The starting nanobody covered a surface made of the target's arginine-rich N-terminal segment, a hairpin with a valine at its turn, and parts of the neighbouring strands. The target was a DUF167 domain-containing protein from Candidatus Binatus sp.

Target sequence: MTDPPNRRERAKPNDPSWMRIGVGEIVIDVSAQPRSSRRGVVRAGPQGLVIAVNSAPEKGKANDELIDYLADELRIPRAAIMMIRGATSRKKIIRIITHEPTRIAARLTRISNPE

Starting nanobody: EVQLVESGGGLVRAGGSLRLSCAASLRRSSGYTYSMGWFRQDPGKEREFVAAINLDIDIASYPDSVKGRFTISKDNARNAVYLQMNNLKPEDTAVYYCAVRVINLTGRPSDEYWGQGTQVTVSS

The predicted pose of the binder on its target:
């Protein structure tokens, strides 16, 4: 027994810094690139997944396309994906509700490495 | 800080039942989500996940080794969780730790808080 009781610990670094996995949920950091000729994950970095979308940023179009892309890629309903921060900025925090967090996390990790 | 108080451990014969309790001194905030659960550990080994429940949504998780035998439940008014352990086997013998995982919805790292542990011993 190596862990003292009533101790605060940081989450282990086995997960990417942009992804936090909980019971029934995953929280991810995303940066949007609107007005792109391509659609999809461009790269992953310490500040999140960089995702290109075709839509302009105005009137929430880029946000809608980003959520649609994630829903399609993860094969989950759009209603399971919530943008909890960043509706008016490139840098966004997204919460995904899922009964299968291990599967969703594995899929996110896979798409974070394009090619 | 979060403090956890565990109870309910003890000695029981194989096939028996125990109920573990854990209460958390926890002030919940809208910028975080919270899960509570149980892990167990044999000396010299890594902690093994046993059960967890999300305090904000009604989703629980179990590994195959305890599915159908163990049930986690919550009492949000008391910030408490309970682990009902049925049909206990000698391989369930371990120190059981309550834990709280706090996920920061604004992008900061998550934190985990751990209890002192309670011994469960299942005799043949």
């Amino acid at each position: 027994m190596t862990d003292p009781p009533n101790r605060r610990e940081r989450a282990k670094p086995n997960d990417p810094s942009w992804m936090r996995i909980g019971v029934g949920e995953i929280v991810i950091d995303v940066s949007a690139q609107p007005r792109s000729s391509r659609r999809g994950v461009v790269r992953a970095g310490p500040q999140g997944l960089v995702i290109a979308v075709n839509s302009a940023p105005e009137k929430g179009k880029a946000n809608d396309e980003l959520i649609d892309y994630l829903a399609d890629e993860l094969r989950i309903p759009r209603a399971a994906i919530m943008m909890i921060r960043g509706a008016t900025s490139r840098k966004k925090i997204i919460r995904i509700i899922t009964h299968e967090p291990t599967r969703i996390a594995a899929r996110l990790t896979r798409i974070s490495n394009p090619e | 800080e979060v403090q956890l108080v565990e109870s309910g451990g003890g000695l029981v014969r194989a096939g028996g039942s125990l109920r573990l309790s854990c209460a958390a001194s926890l002030r919940r905030s809208s910028g975080y989500t919270y899960s509570m659960g149980w892990f167990r550990q044999d000396p010299g080994k890594e902690r093994e996940f046993v059960a967890a429940i999300n305090l904000d949504i009604d989703i629980a998780s179990y590994p195959d080794s305890v599915k159908g035998r163990f049930t986690i439940s919550k009492d949000n008014a008391r910030n408490a969780v309970y682990l009902q352990m049925n049909n206990l086997k000698p391989e369930d013998t371990a120190v059981y730790y309550c834990a709280v995982r706090v996920i920061n919805l604004t992008g900061r790292p998550s934190d985990e808080y751990w209890g002192q542990g309670t011994q469960v011993t299942v005799s043949s």

Residues are numbered sequentially along each chain, without an antibody numbering scheme. All structures were computed, and the effect of each substitution was inferred from predictions of the interface, not measured.

At the outset, the binder's CDR3 and adjoining framework ran along target residues Pro5 to Ala11, and CDR3 also reached Arg20, Ile21, Val27 and Ile84. CDR1 and CDR2 gathered around target Val23 to Glu25. Every substitution below was made in the binder.

## Candidate 1: T106Y, P109D, E112N

Predicted affinity increased with these CDR3 substitutions. Thr106 had only grazed target Arg85 and Ile93, whereas the larger Tyr106 packed against both. Asp109 lay more closely against target Arg10 than proline had. Asn112 kept the backbone hydrogen bond to target Glu9 while removing a nearby like charge, and binder Arg108 gained a salt bridge to target Asp29, though it also approached target Arg20. No single substitution could be credited, and all three were carried forward.

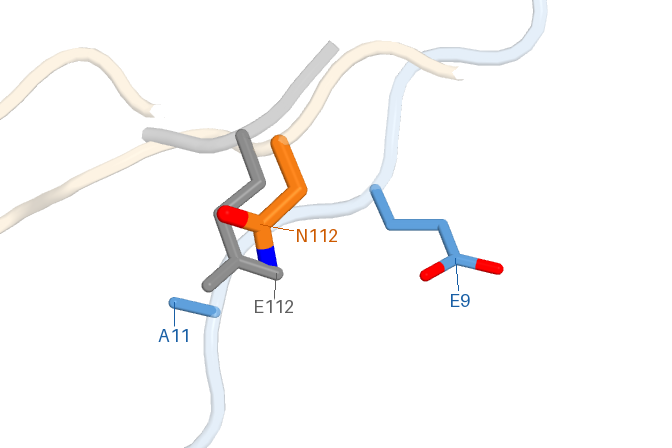
E112N beside target Glu9 and Ala11, with the old side chain gray, the new one orange and target residues blue. These views use one predicted model apiece and draw its polar contacts as dashes; some don't hold up in repeat predictions, and the text doesn't count them.

## Candidate 2: I103F, D111N, Y113N

This candidate was far less likely to bind, by the model, and was dropped. In the best design so far, Ile103 rested on target Arg20, Asp111 formed salt bridges with target Arg8 and Arg10, and Tyr113 lay against Arg8. The variant could not be placed reliably, so crowding at 103 could not be separated from a poorer fit around Arg8.

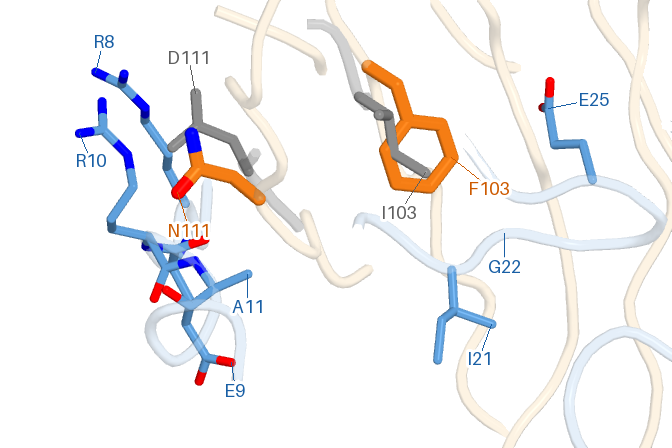
D111N and I103F overlaid on the earlier pose, near target Arg8, Arg10, Ile21 and Glu25.

## Candidate 3: L105N, D111Q

The pair was predicted to weaken binding sharply and was not kept. Leu105 had packed on target Ile84, a hydrophobic partner poorly suited to asparagine, and glutamine removed the charge at 111. With no dependable pose, neither change could be singled out.

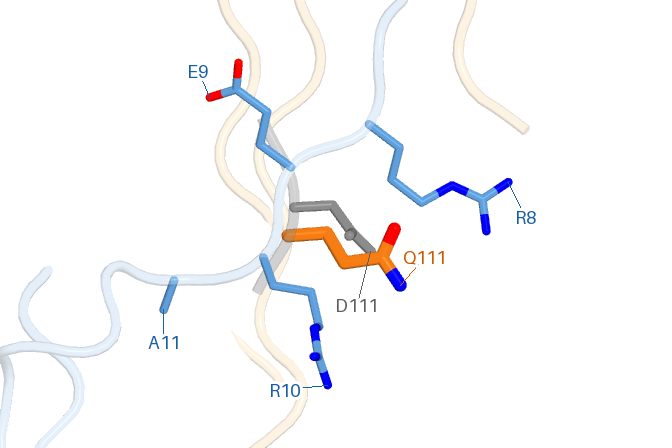
D111Q beside target Arg8, Glu9, Arg10 and Ala11.

## Candidate 4: N54W

Predicted affinity fell steeply with this CDR2 substitution, which was discarded. Asn54 had touched target Val23 and hydrogen-bonded to its backbone and to target Glu25. Tryptophan yielded no convincing complex, probably because its bulky ring could not reproduce those close polar contacts at the turn.

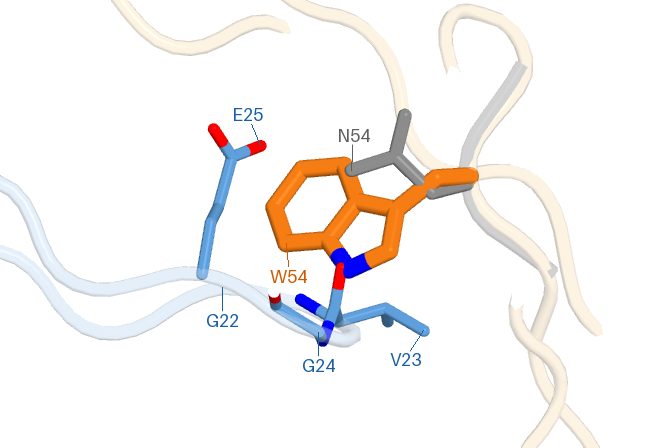
N54W overlaid on the earlier pose, near target Gly22 to Glu25.

## Candidate 5: I103L, N112I

The model rated this candidate more likely to bind, and it became the best design so far. Ile112 retained the backbone bond to target Glu9 and added nonpolar contact with target Ala11. Leu103 only brushed target Arg20, Ile21 and Glu25, where isoleucine had packed on Arg20, while binder Arg101 regained a hydrogen bond to the backbone of Ile21. The added packing at 112 was a plausible contributor, although this pair did not isolate it.

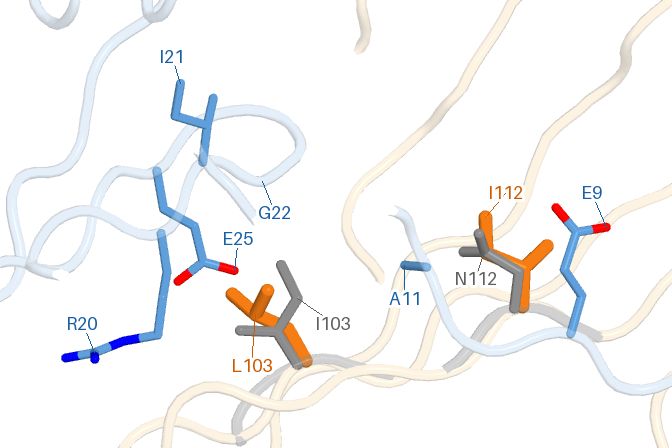
N112I and I103L among target Glu9, Ala11, Arg20, Ile21 and Glu25.

## Candidate 6: Y113Q

Y113Q alone caused a large decrease in predicted affinity, so tyrosine stayed. Its ring had lain against target Arg8, and the glutamine variant had no reliable pose. A flat aromatic face suits arginine, and a flexible amide was probably a poor replacement.

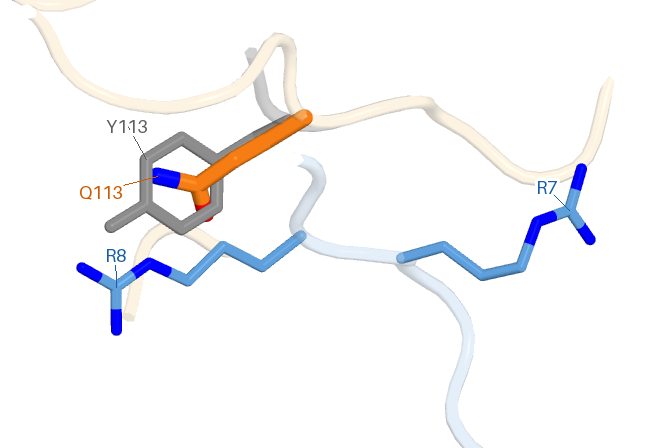
Y113Q overlaid on the earlier pose, near target Arg7 and Arg8.

## Candidate 7: S35T, L105I, S110A

Together these were predicted to weaken binding greatly, and none was retained. Thr35 still packed on target Val23, and Ala110 kept the backbone bond to target Ala11. Ile105, however, scarcely reached target Ile84, which leucine had packed against. Binder Tyr106 also lost Ile84, and Gly107 lost a backbone hydrogen bond to target Arg20. Branching near the backbone at 105 may have displaced the loop, though the other changes could have contributed.

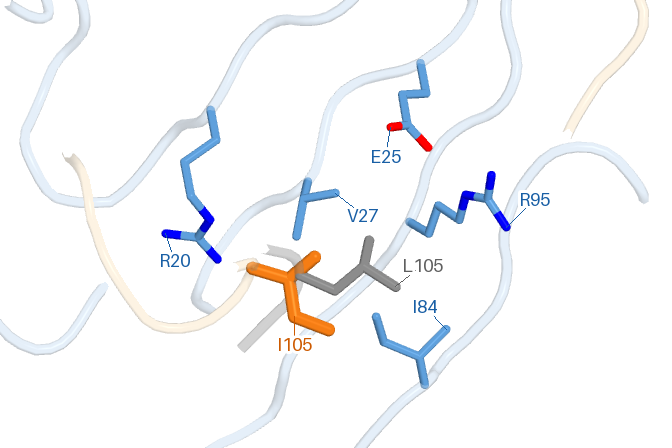
L105I among target Arg20, Val27, Ile84 and Arg95.

## Candidate 8: D111L

Predicted affinity was essentially unchanged by D111L, and aspartate was retained. Leucine replaced the salt bridges to target Arg8 and Arg10 with packing against the same residues. Arginine has a hydrocarbon stem as well as a charged tip, which may explain why either worked. Lost charge at 111 therefore seemed insufficient to explain candidates 2 and 3.

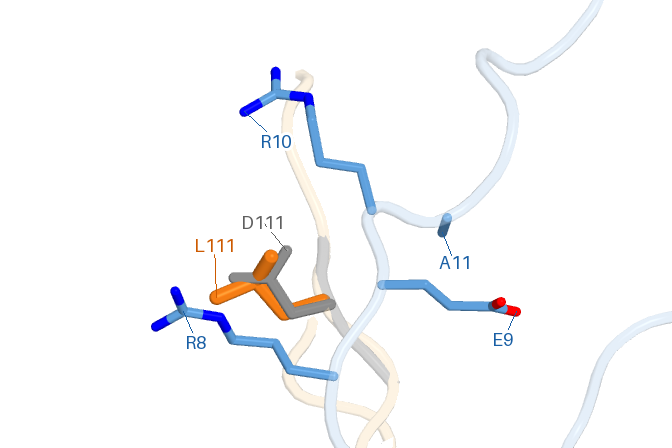
D111L beside target Arg8 and Arg10.

## Candidate 9: R101E, L103I

By the model, binding became much less likely, and the pair was set aside. Arg101 had hydrogen-bonded to the backbone of target Ile21, with Leu103 lightly touching the hairpin, and the variant had no trustworthy pose. Isoleucine at 103 had been tolerated earlier, so suspicion fell on Glu101, perhaps for bringing negative charge towards target Glu25.

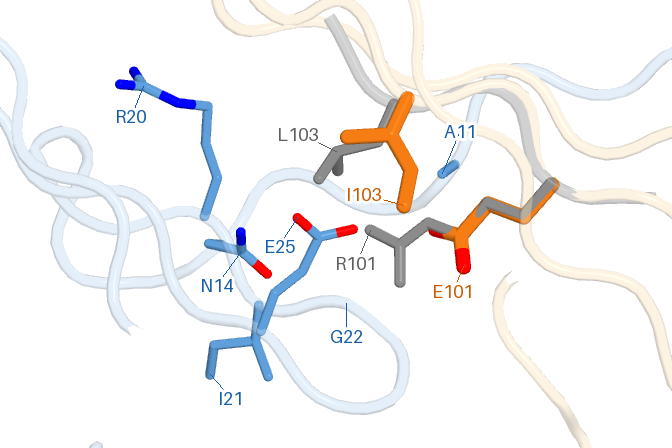
R101E and L103I overlaid on the earlier pose, near target Arg20, Ile21, Gly22 and Glu25.

## Candidate 10: S110L

S110L was predicted to weaken binding severely and was not adopted. Ser110 had paired backbone to backbone with target Ala11, and the leucine variant could not be docked with confidence. Leucine has the same backbone groups, so the likely problem was too little room for its side chain.

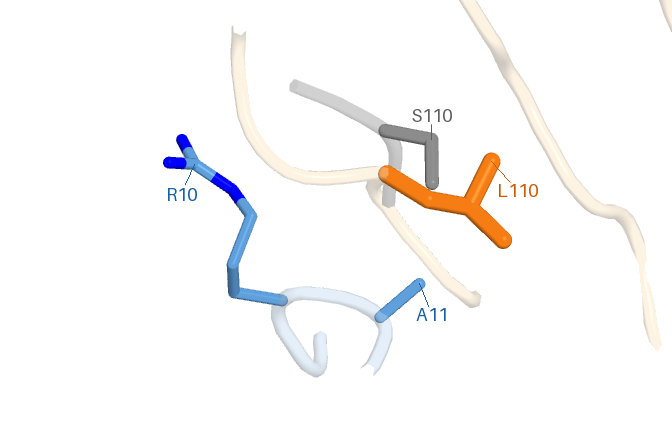
S110L overlaid on the earlier pose, near target Arg10 and Ala11.

## Candidate 11: R101G

Predicted affinity rose with R101G, making this the best design so far. The hydrogen bond to target Ile21 disappeared, and glycine made only glancing contact with target Val23, but the binder shifted position. In CDR1, Thr33 left target Glu25 to hydrogen-bond with target Arg95, while Ser35 gained packing on Glu25 and a bond to the Val23 backbone, which binder Asn54 lost. Removing a long side chain apparently allowed a better fit around the hairpin.

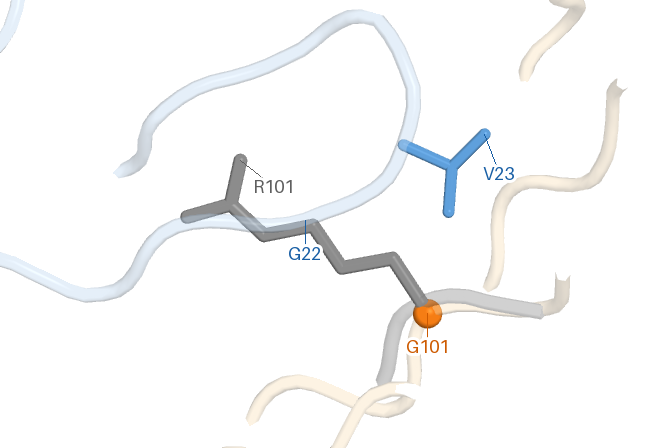
R101G near target Gly22 and Val23, with the old binder overlaid on the new pose.

## Candidate 12: S61Y, L105M, S110V

These substitutions greatly lowered predicted affinity and were left behind. Tyr61 packed on target Ile97, Thr98 and His99, which serine had hardly touched. However, Met105 held only target Ile84, losing Ile93, and Val110 kept its backbone bond but packed on target Ala11 instead of Arg20. Binder Ser35 and Asn54 lost contacts with target Glu25, and Tyr62 lost its bond to His99. The new packing, and a salt bridge from binder Asp109 to target Arg10, apparently did not compensate.

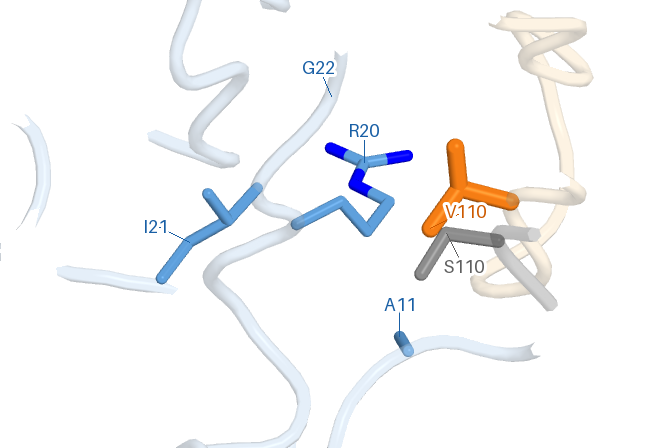
S110V beside target Ala11, Arg20, Ile21 and Gly22.

## Candidate 13: I112N

Restoring asparagine at 112 made the design far less likely to bind, by the model, so isoleucine stayed. Ile112 had been packing on target Gly22 as well as pairing with the Glu9 backbone, and the variant had no credible pose. Asparagine had been acceptable in candidate 1, which suggested that the need for nonpolar packing here depended on the later changes at 101 or 103.

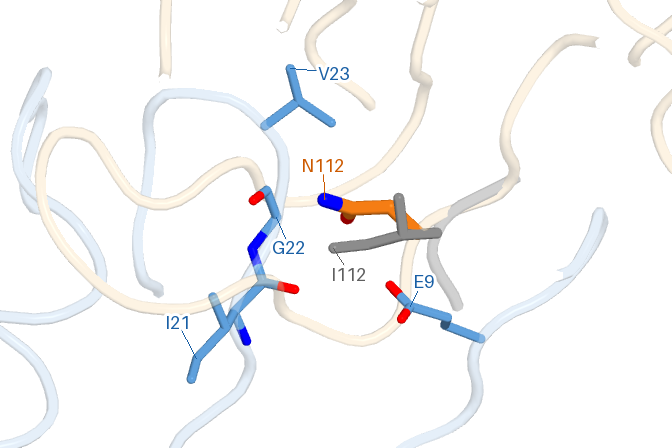
I112N overlaid on the earlier pose, near target Glu9, Ile21, Gly22 and Val23.

## Candidate 14: G37M, A99M, L105M

The three methionines were predicted to weaken binding markedly and were not carried forward. Met37 packed on target Val23, which glycine had only skimmed, but Met99 lost alanine's contact with it. Met105 kept target Ile84, traded Ile93 for Val27 and made a backbone bond to Arg20. The binder moved, undoing the contacts that Thr33 and Ser35 had gained in candidate 11. Crowding around Val23 was one possible cause.

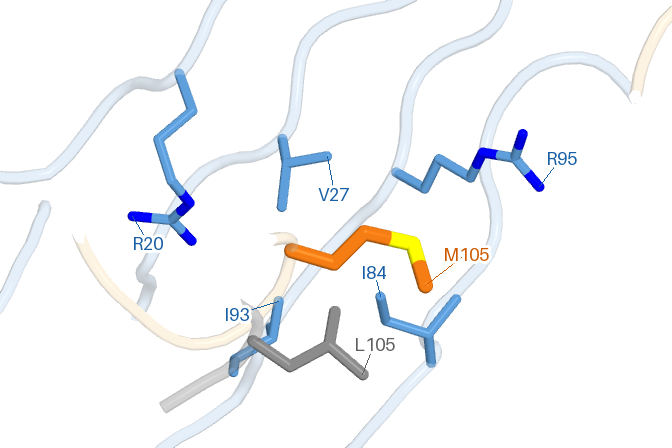
L105M among target Arg20, Val27, Ile84, Ile93 and Arg95.

## Candidate 15: S110T

S110T left predicted affinity about level, and serine was kept. Threonine preserved the backbone bond to target Ala11 but lost the packing on target Arg20. One extra methyl group seemed tolerable where leucine had not been.

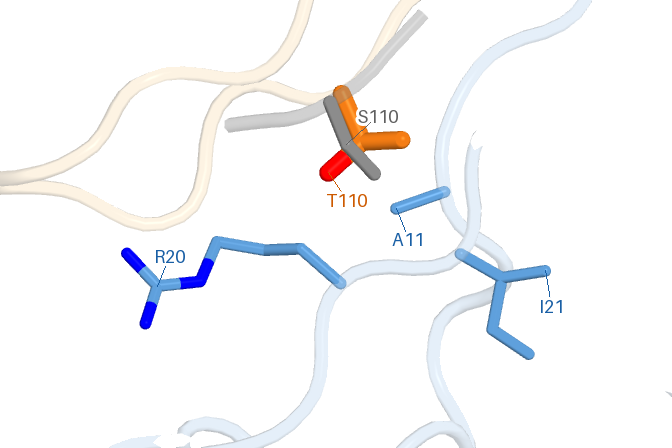
S110T beside target Ala11, Arg20 and Ile21.

## Candidate 16: S35Y, Y106D, D111Y

Predicted affinity dropped heavily with this combination, which was rejected. Tyr35 packed on target Gly22, Val23 and Glu25 and hydrogen-bonded to Glu25, but lost serine's bond to the Val23 backbone. Asp106 formed a salt bridge with target Arg85, giving up tyrosine's packing on Arg85 and Ile93. Tyr111 exchanged salt bridges for packing, much as leucine had. The pose shifted, pulling binder Phe49 off target Gly24 and His99 and Asn54 off Glu25. Bulk at 35 and lost packing at 106 were both plausible causes.

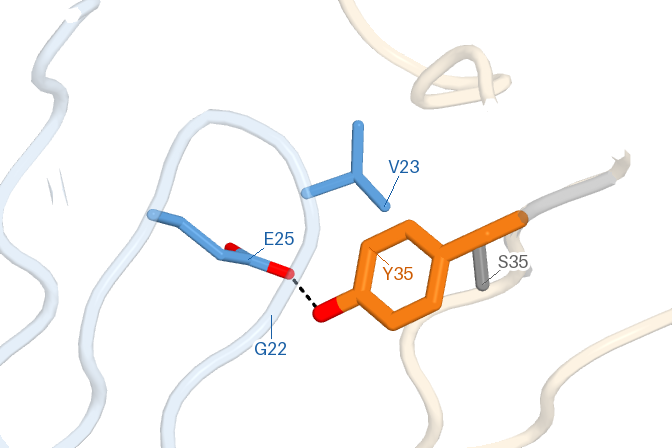
S35Y near target Gly22, Val23 and Glu25, with the old binder overlaid on the new pose.

## The resulting design

Candidate 11 was the best overall, combining R101G, I103L, T106Y, P109D and E112I, all in CDR3. Its interface was confidently modelled, and its predicted affinity was far above that of the starting nanobody.

Final sequence: EVQLVESGGGLVRAGGSLRLSCAASLRRSSGYTYSMGWFRQDPGKEREFVAAINLDIDIASYPDSVKGRFTISKDNARNAVYLQMNNLKPEDTAVYYCAVGVLNLYGRDSDIYWGQGTQVTVSS

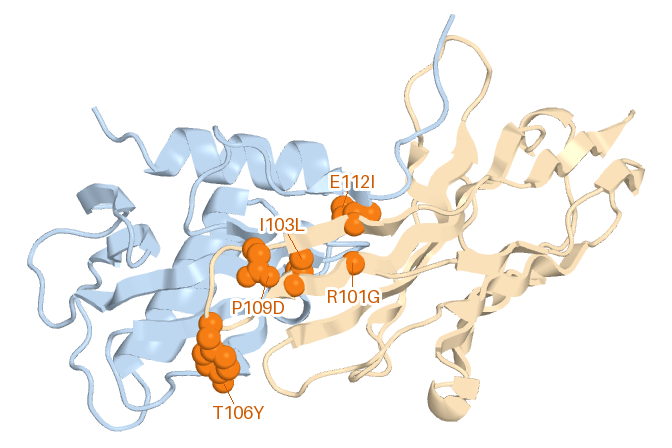
The whole final complex, with the target pale blue, the binder pale orange and side chains that differ from the start as orange spheres.

Along the target's N-terminal segment, the predictions favored backbone pairing from binder positions 110, 112 and 114 to target Ala11, Glu9 and Arg7. The preferred side chains were small at 110 (serine or threonine), nonpolar at 112 (isoleucine) and aromatic at 113 (tyrosine, against target Arg8). Position 111 accepted either aspartate or leucine beside target Arg8 and Arg10.

Around the hairpin, they favored compact residues: glycine at 101, with Ser35 and Ala99 against target Val23 and Asn54 bonded to target Glu25. Leu103 lay across the hairpin, while Leu105 and Tyr106 covered target Ile84, Arg85 and Ile93, although these three were never changed singly.

The predictions argued against bulk at 54 or 110, and against amides at 113 or, in the final setting, 112. Evidence from combined substitutions also discouraged bulk near target Val23, negative charge at 101 and replacement of Leu105 or Tyr106. New local contacts were not favored when they came at the expense of the fit across the rest of the surface.